# Substitutions in a minibinder designed against Protein yippee-like

The target was Protein yippee-like from Bilateria, and the sequence used may represent one domain of it. The site combined a short helical stretch with neighbouring loops and strands.

Target sequence: MVKLTKAKTFQAYLDSCHRRYSCVHCRAHLANHDDLISKSFQGSQGRAYLFNSVVNIGCGPAEERHLLTGLHAVADIYCENCHTTLGWKYERAFELSQKYKEGKFIIELSHMIKDNGWD

Starting minibinder, 90 residues: GRLISEEQLKFFGVLAKEIVKVFKKDKDAKREVGKLLAEFVLALKEEGRSVSVFLKYLNKLAELIEERNPSVLAEIMLKAEAKSGLDDNQ

In silico complex, binder last:
Amino acid sequence: MVKLTKAKTFQAYLDSCHRRYSCVHCRAHLANHDDLISKSFQGSQGRAYLFNSVVNIGCGPAEERHLLTGLHAVADIYCENCHTTLGWKYERAFELSQKYKEGKFIIELSHMIKDNGWD
Amino acid sequence: GRLISEEQLKFFGVLAKEIVKVFKKDKDAKREVGKLLAEFVLALKEEGRSVSVFLKYLNKLAELIEERNPSVLAEIMLKAEAKSGLDDNQ
Repeated sequence: MVKLTKAKTFQAYLDSCHRRYSCVHCRAHLANHDDLISKSFQGSQGRAYLFNSVVNIGCGPAEERHLLTGLHAVADIYCENCHTTLGWKYERAFELSQKYKEGKFIIELSHMIKDNGWD
Repeated sequence: GRLISEEQLKFFGVLAKEIVKVFKKDKDAKREVGKLLAEFVLALKEEGRSVSVFLKYLNKLAELIEERNPSVLAEIMLKAEAKSGLDDNQ
């Protein structure tokens, strides 16, 4: 009798989440649906979601960019397991009206799948 | 400076409307939002349709929210972005 066990392939697991998002390429866990703040953002490849917290991601260097709502410092984020580009992190917002974004993460829908608890 | 877009103008109007909705029982909030709208329009005419004028008055609306209930700032901003279609991507 063969005992089947799932080998650990990435650093953090969201196994306690009822609904989670995972990397479309490598299936590393990325975010708990309970951390979803907004579905109304846009990235270069379509709709993007704003999350309070994410896992298994790495950040590139923060760069200042002039957005329609003012100056922000943003860093690209990548899947730490397979290195695919995911979206960006708002490192700083220089306008008072935009400070609610600080420390929050954008993942583009095209880079993630719903792979547990969505049935 | 750079000129404001139609999206920024639409966003400002939608934001003002959302603030009034959230603070509907606060008659002073409605009056102050109306005052800021009028000042914004006048500033655009006198100082030009610049991004800096837009950001100045956007921050004044954010201050109005924070003075009354800072815990709803994010909700109001996110709802106004969704309703106006403002595309604040990088």

Nothing was tested in the laboratory, and all structures and effects on binding described here were computed predictions.

In the starting design, binder helix 3 lay against target E95, L96 and S97, while helix 4 met target F41, S97, Y100 and K101. Binder Q8 reached target L68 from helix 1, and the binder's C-terminal loop ran past target Q42 and L67 to T69. A script chose the substitutions. Each candidate was built from, and compared with, the best design so far, called the template.

## E7K/L73F

The E7K/L73F candidate scored above the starting design and became the template. In binder helix 4, L73 had only grazed target L96, whereas F73 packed against target S97 and Y100. Binder L86 also gained a contact with target T69. Position 7, in helix 1, made no lasting contact with either charge. The larger aromatic side chain plausibly filled space beside the target tyrosine, although neither substitution was tested alone.

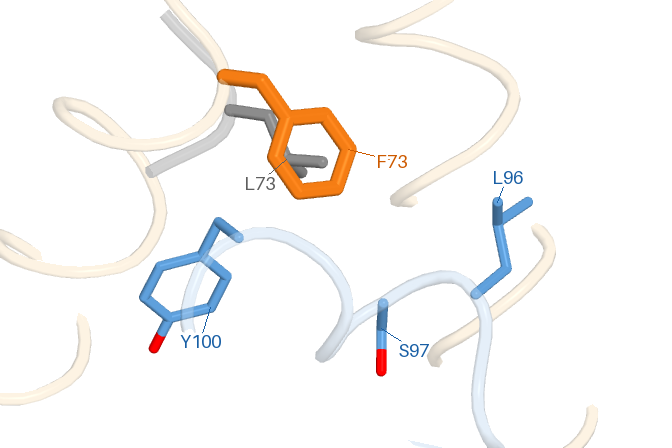
L73F beside target L96, S97 and Y100, with the old side chain in gray, the new one in orange and target residues in blue. Throughout, dashed lines are the polar contacts of just the one model drawn; the description keeps to bonds found in a majority of the models.

## L37E/A82K

L37E/A82K left the score essentially unchanged and was not carried forward. Binder position 37, in helix 2, had no stable contact as either leucine or glutamate. In helix 4, the longer K82 rested against target S40, which alanine had scarcely reached. This added contact with a small polar loop residue came with no evident net benefit.

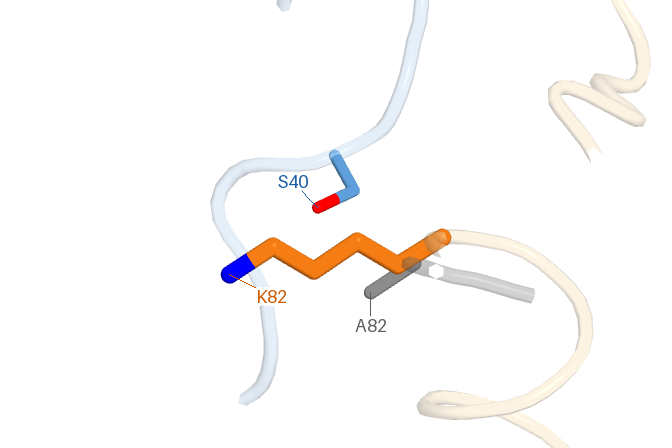
A82K next to target S40.

## D87H/N89P

With D87H/N89P, the candidate scored about level with the template, which was retained. In the binder's terminal loop, H87 kept the aspartate's packing against target Q42 and added a hydrogen bond to the backbone of target S40. Proline at 89 contacted target L68 where asparagine had met Q42, and binder Q90 lost its hydrogen bond to target R65. The gains and losses may have cancelled.

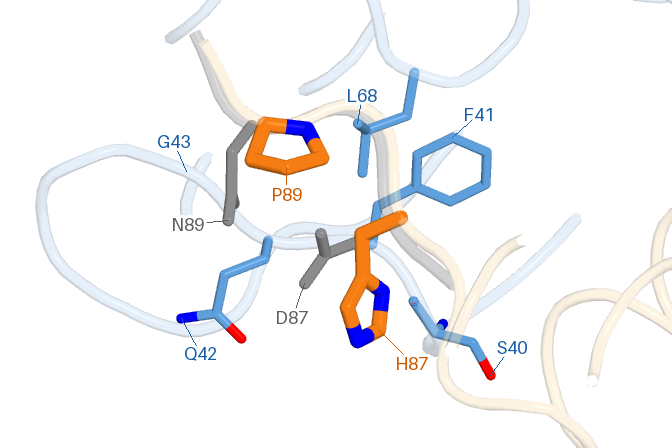
D87H/N89P among target S40, F41, Q42, G43 and L68.

## N59V/M77I/N89S

N59V/M77I/N89S was predicted to impair binding severely and was discarded. In the template, N59 of helix 3 hydrogen-bonded to target E95 and to the backbone of L96 and S97. Binder M77, in helix 4, lay against target S97 and Y100, and loop residue N89 against target Q42. The candidate could not be placed reliably, so its contacts were unknown. A valine side chain cannot form hydrogen bonds, which made N59V a likely contributor, but the branched isoleucine or shorter serine could also have mattered.

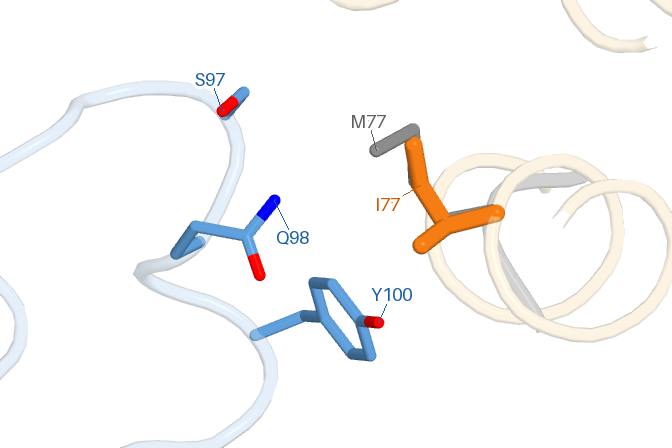
M77I, superimposed on the template's pose, with target S97, Q98 and Y100.

## L37E/E66I

By the score, L37E/E66I was superior, and both substitutions were carried forward. Binder E66, in helix 3, had made no persistent contact, whereas I66 packed against target L96, pairing two aliphatic side chains. Binder E37 remained outside the interface, and N89 lost its contact with target Q42. Because L37E had already appeared in a neutral candidate, E66I seemed the likelier source of the gain, though it was not isolated.

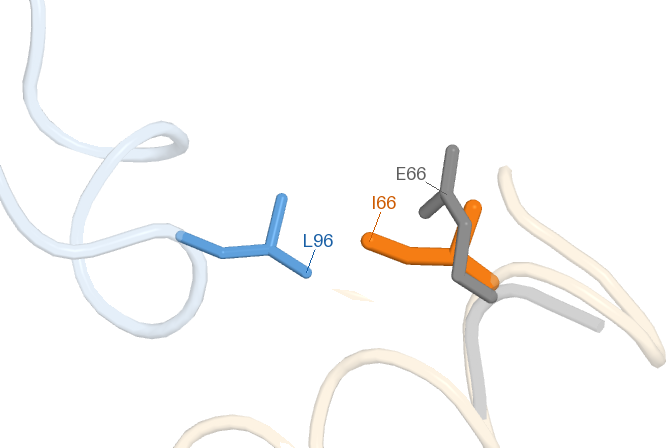
E66I alongside target L96.

## L58T/N59F

The L58T/N59F candidate scored far below the template and was dropped. These adjacent helix 3 residues had both engaged target S97, L58 through packing and N59 through hydrogen bonds that also extended to target E95 and the L96 backbone. No dependable binding mode emerged after substitution. Phenylalanine put a bulky ring in place of a small amide, and threonine shortened its neighbour, so both polar bonding and fit probably suffered.

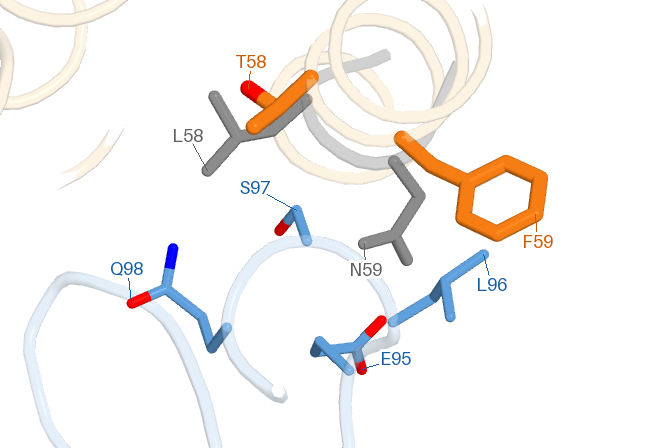
L58T/N59F with target E95, L96, S97 and Q98.

## L86V/D87H

L86V/D87H was predicted to improve binding and supplied the next template. In the binder's terminal loop, the smaller V86 preserved the leucine's contacts with target L68 and T69. Where D87 had packed against target Q42, H87 lay against target F41 and formed a backbone-to-backbone hydrogen bond with Q42. Ring packing and main-chain pairing may have seated the loop better. D87H had brought no gain alongside N89P, however, so any benefit from it appeared to depend on its neighbours.

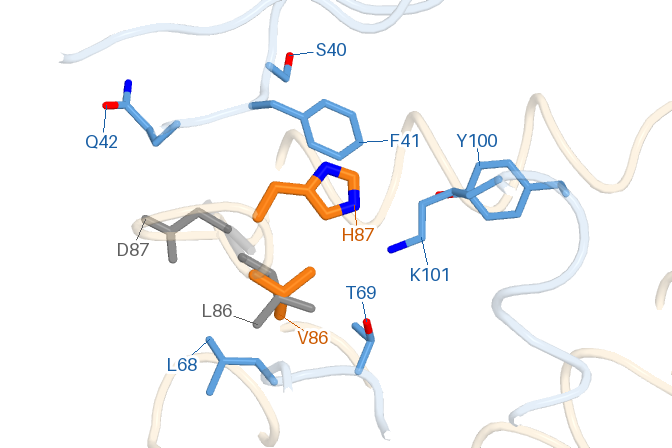
L86V/D87H with target residues including F41, Q42, L68 and T69.

## L58A/L78H

L58A/L78H proved greatly inferior by the score, and the template stood. Alanine at binder position 58 kept only a marginal contact with target S97. In helix 4, H78 retained the leucine's contact with target Y100 and also reached I37 and S38, while binder Q8 stopped packing against target L68. The wider reach of histidine did not rescue the candidate. Lost packing at 58, a polar ring in a largely nonpolar setting at 78, or both could have been responsible.

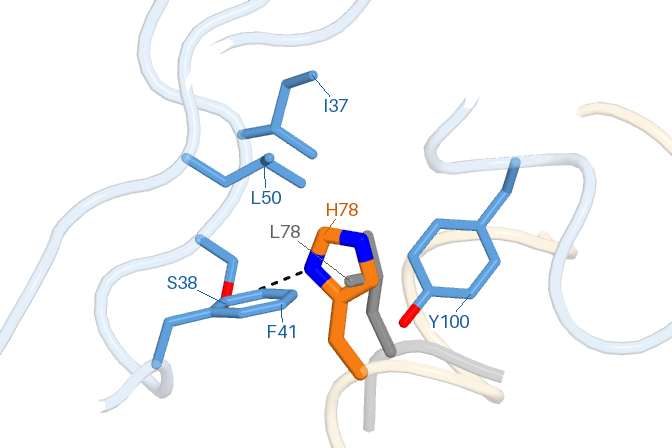
L78H among target I37, S38, F41, L50 and Y100.

## L55K/L58H/N59M

A large impairment of binding was predicted for L55K/L58H/N59M, which was set aside. In the template's helix 3, L55 had covered target T69, G70 and E95, L58 had met target S97, and N59 had hydrogen-bonded to target E95 through S97. The candidate's placement was too uncertain to assign contacts. Exchanging two leucines for charged or polar residues while removing the amide probably disrupted this face of the helix, but the individual effects could not be separated.

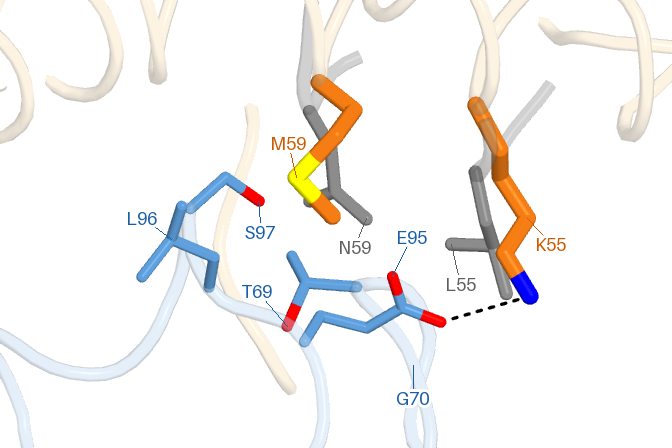
L55K and N59M with target T69, G70, E95, L96 and S97.

## E63D/D88A

E63D/D88A scored far below the template and was not adopted. The shorter D63, in binder helix 3, still packed against target L96. In the terminal loop, D88 had touched target Q42, whereas A88 touched F41. These modest contact changes did not explain so large a decline.

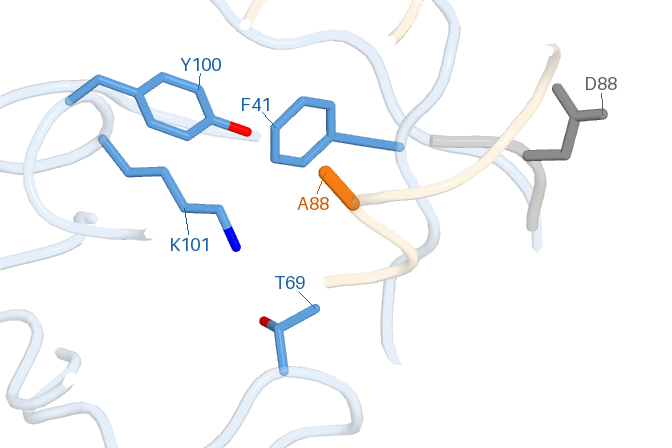
D88A near target F41, T69, Y100 and K101, with the template binder superimposed on the candidate's pose.

## F54Y/D88N

The F54Y/D88N candidate was inferior by the score and was also left behind. Binder F54, in helix 3, had brushed target L68, but Y54 made no stable contact. Loop residue 88 moved from target Q42 to T69, where the asparagine packed and hydrogen-bonded through its own backbone. Binder R2 and N89 gained contacts with target L68 and F41, respectively. Meanwhile, binder Q8 lost both its hydrogen bond and its packing with target L68, and binder L55 lost target G70. The rearrangement apparently cost more than it returned.

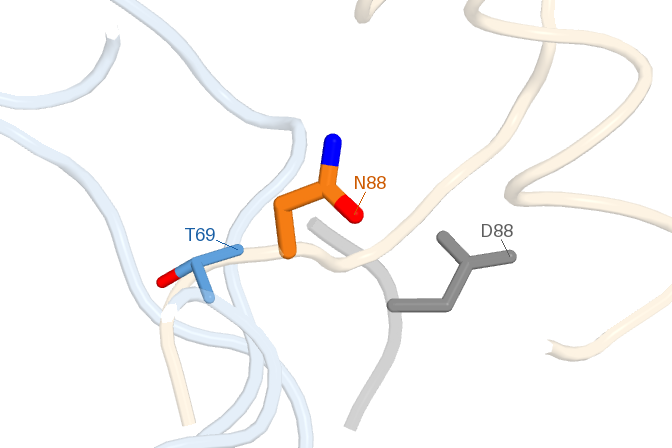
D88N beside target T69, with the template binder overlaid on the candidate's pose.

## E18L/K35R/H87F

E18L/K35R/H87F was predicted to impair binding, so the template was kept. Binder positions 18 and 35, in helices 1 and 2, had no regular target contact before or after. F87 spread across target S40, F41 and Q42 but lacked the main-chain hydrogen bond to Q42 seen with histidine. Since that bond did not involve the side chain, phenylalanine may have shifted the loop. Effects of the other two substitutions could not be excluded.

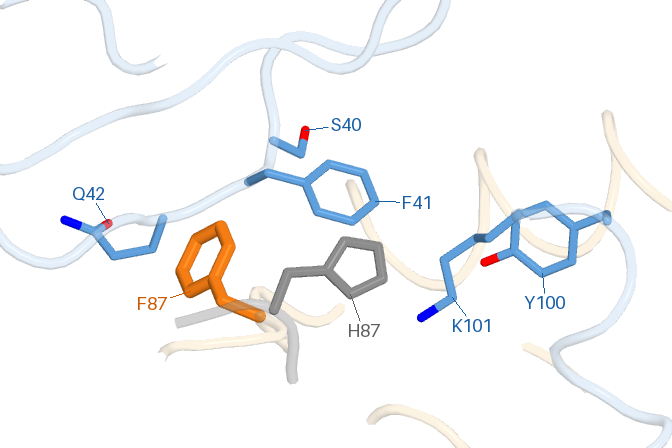
H87F with target S40, F41, Q42, Y100 and K101.

## F73H/L78P

With F73H/L78P, the candidate scored far below the template and was rejected. Binder F73 and L78 had packed against target S97 and Y100, respectively, and no trustworthy arrangement was obtained for their replacements. Proline lacks the backbone amide hydrogen used in helical bonding and may have distorted helix 4. Histidine at 73 also made the same face more polar.

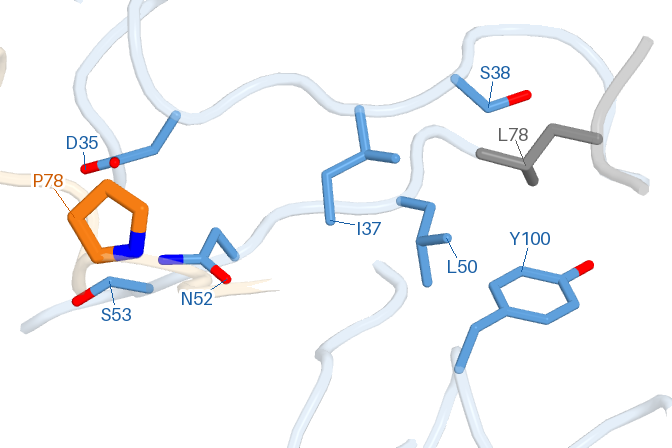
L78P, overlaid on the template's pose, with target residues including I37, S38, L50 and Y100.

## F11L/K21E/E47K

F11L/K21E/E47K scored above the template and replaced it. Binder position 11, in helix 1, only skimmed target T69 as either phenylalanine or leucine. The charge reversals at 21 in helix 1 and 47 in helix 2 involved no lasting target contact, and binder A62 lost its packing against target L96. The contacts did not account for the improvement, which may have arisen within the binder itself.

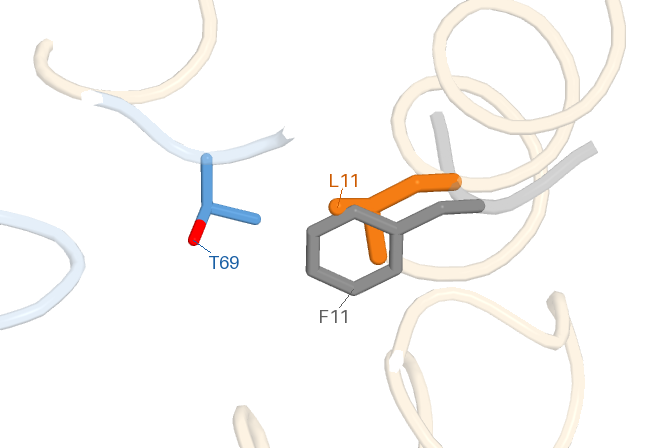
F11L near target T69.

## Q8F/L58K/L78K

By the score, Q8F/L58K/L78K was far inferior, and it was not kept. Binder Q8 had packed against target L68 and hydrogen-bonded to its backbone. Binder L58 had met target S97, and L78 had rested against target S38, F41 and Y100. The new complex could not be modelled with confidence. Phenylalanine removed the glutamine's hydrogen-bonding group, and both lysines would have brought charge into packed positions, presumably at a cost in desolvation.

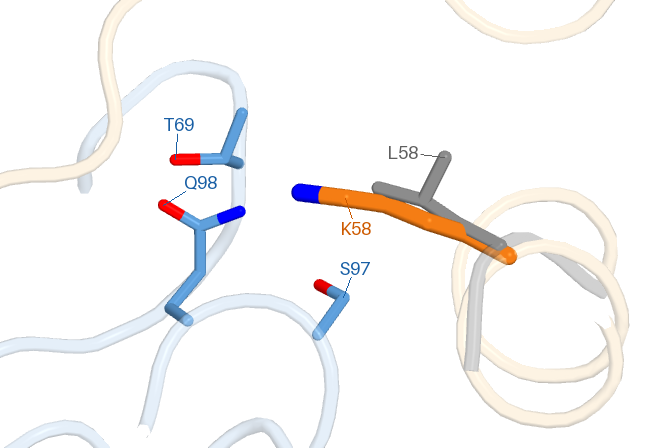
L58K, placed on the template's pose, with target T69, S97 and Q98.

## M77K/L78S

M77K/L78S was predicted to impair binding greatly, leaving the template in place. Together, these helix 4 residues had flanked target Y100, with M77 also touching target S97 and L78 touching target S38 and F41. The candidate had no well-defined position on the target. A charged lysine and a small polar serine probably removed much of the nonpolar surface that had covered the aromatic rings.

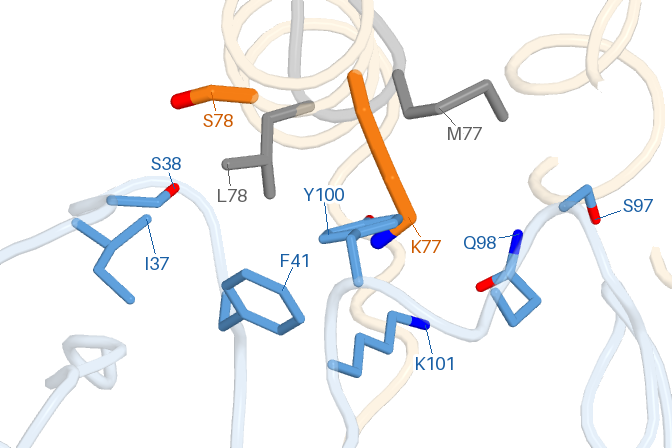
M77K/L78S, superimposed on the template's pose, with target residues including S38, F41, S97 and Y100.

## I66V/D88L

I66V/D88L was comparable to the template by the score and was not carried forward. Shortening binder residue 66 removed its contact with target L96. In the terminal loop, L88 packed against target Q42, which aspartate had hardly reached. Binder Q90 gained packing with target L67 and L68 and a hydrogen bond to the L68 backbone. Either the loop's gains offset the loss in helix 3, or neither mattered much.

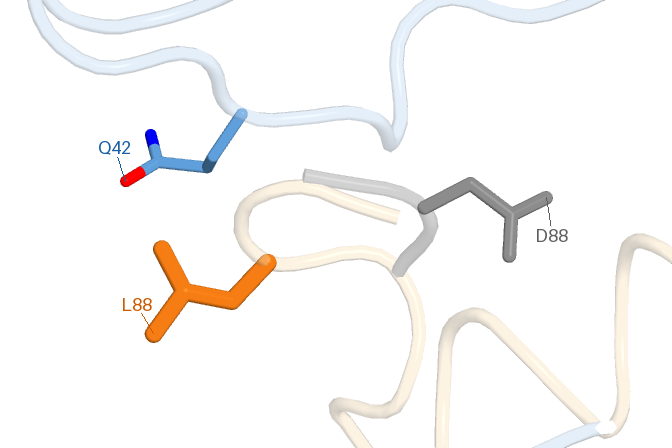
D88L beside target Q42, with the template binder laid over the candidate's pose.

## N59V/A62S/E63F

The N59V/A62S/E63F candidate scored far below the template and was discarded. In binder helix 3, N59 had hydrogen-bonded to target E95 and S97 and to the backbone of L96 and S97. Binder A62 and E63 had packed against target S97 and L96, respectively. No reliable geometry was available for the replacements. Loss of the asparagine's bonds was again a plausible cause, although added polarity at 62 and bulk at 63 may have contributed.

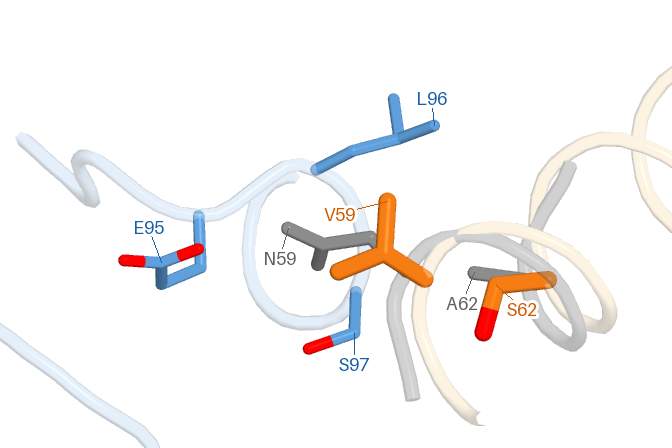
N59V and A62S, overlaid on the template's pose, with target E95, L96 and S97.

## E7K/F11L/K21E/L37E/E47K/E66I/L73F/L86V/D87H

The best design overall was the template established by F11L/K21E/E47K, which also carried E7K/L73F, L37E/E66I and L86V/D87H. It scored far above the starting design, and its interface was predicted with confidence. In this model, binder K7 also packed against target L68.

Final sequence: GRLISEKQLKLFGVLAKEIVEVFKKDKDAKREVGKLEAEFVLALKEKGRSVSVFLKYLNKLAELIIERNPSVFAEIMLKAEAKSGVHDNQ

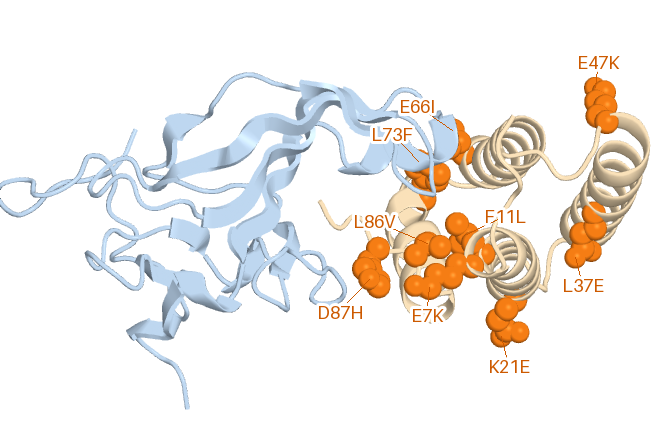
The whole final complex, with the target in pale blue, the binder in pale orange and side chains that differ from the start as orange spheres.

## What the predictions favored

The predictions favored a small hydrogen-bonding side chain surrounded by nonpolar packing. Binder N59 supplied the bonds to target E95, L96 and S97, and every candidate that replaced it scored far lower, although each carried other substitutions too. Around it, binder L55 covered target T69 and G70, L58 and A62 met target S97, and I66 reached target L96, a contact that appeared less essential.

On helix 4, the favored face presented aromatic F73, small A74, and hydrophobic M77 and L78 to target Y100, while binder E81 hydrogen-bonded to target Q98 and Y100. At the edges, binder Q8 offered an amide to the backbone of target L68, V86 packed against that leucine, and H87 lay against target F41.

The predictions disfavored candidates with nonpolar replacements for binder N59, with smaller, polar or charged residues in place of L58, M77 or L78, or with proline in helix 4. The terminal loop was less consistent: candidates with alanine or asparagine at binder position 88 declined, whereas one with leucine held level. Additional contacts alone were a poor guide to predicted binding, and the candidates that improved all left binder L55, L58, N59, M77 and L78 intact.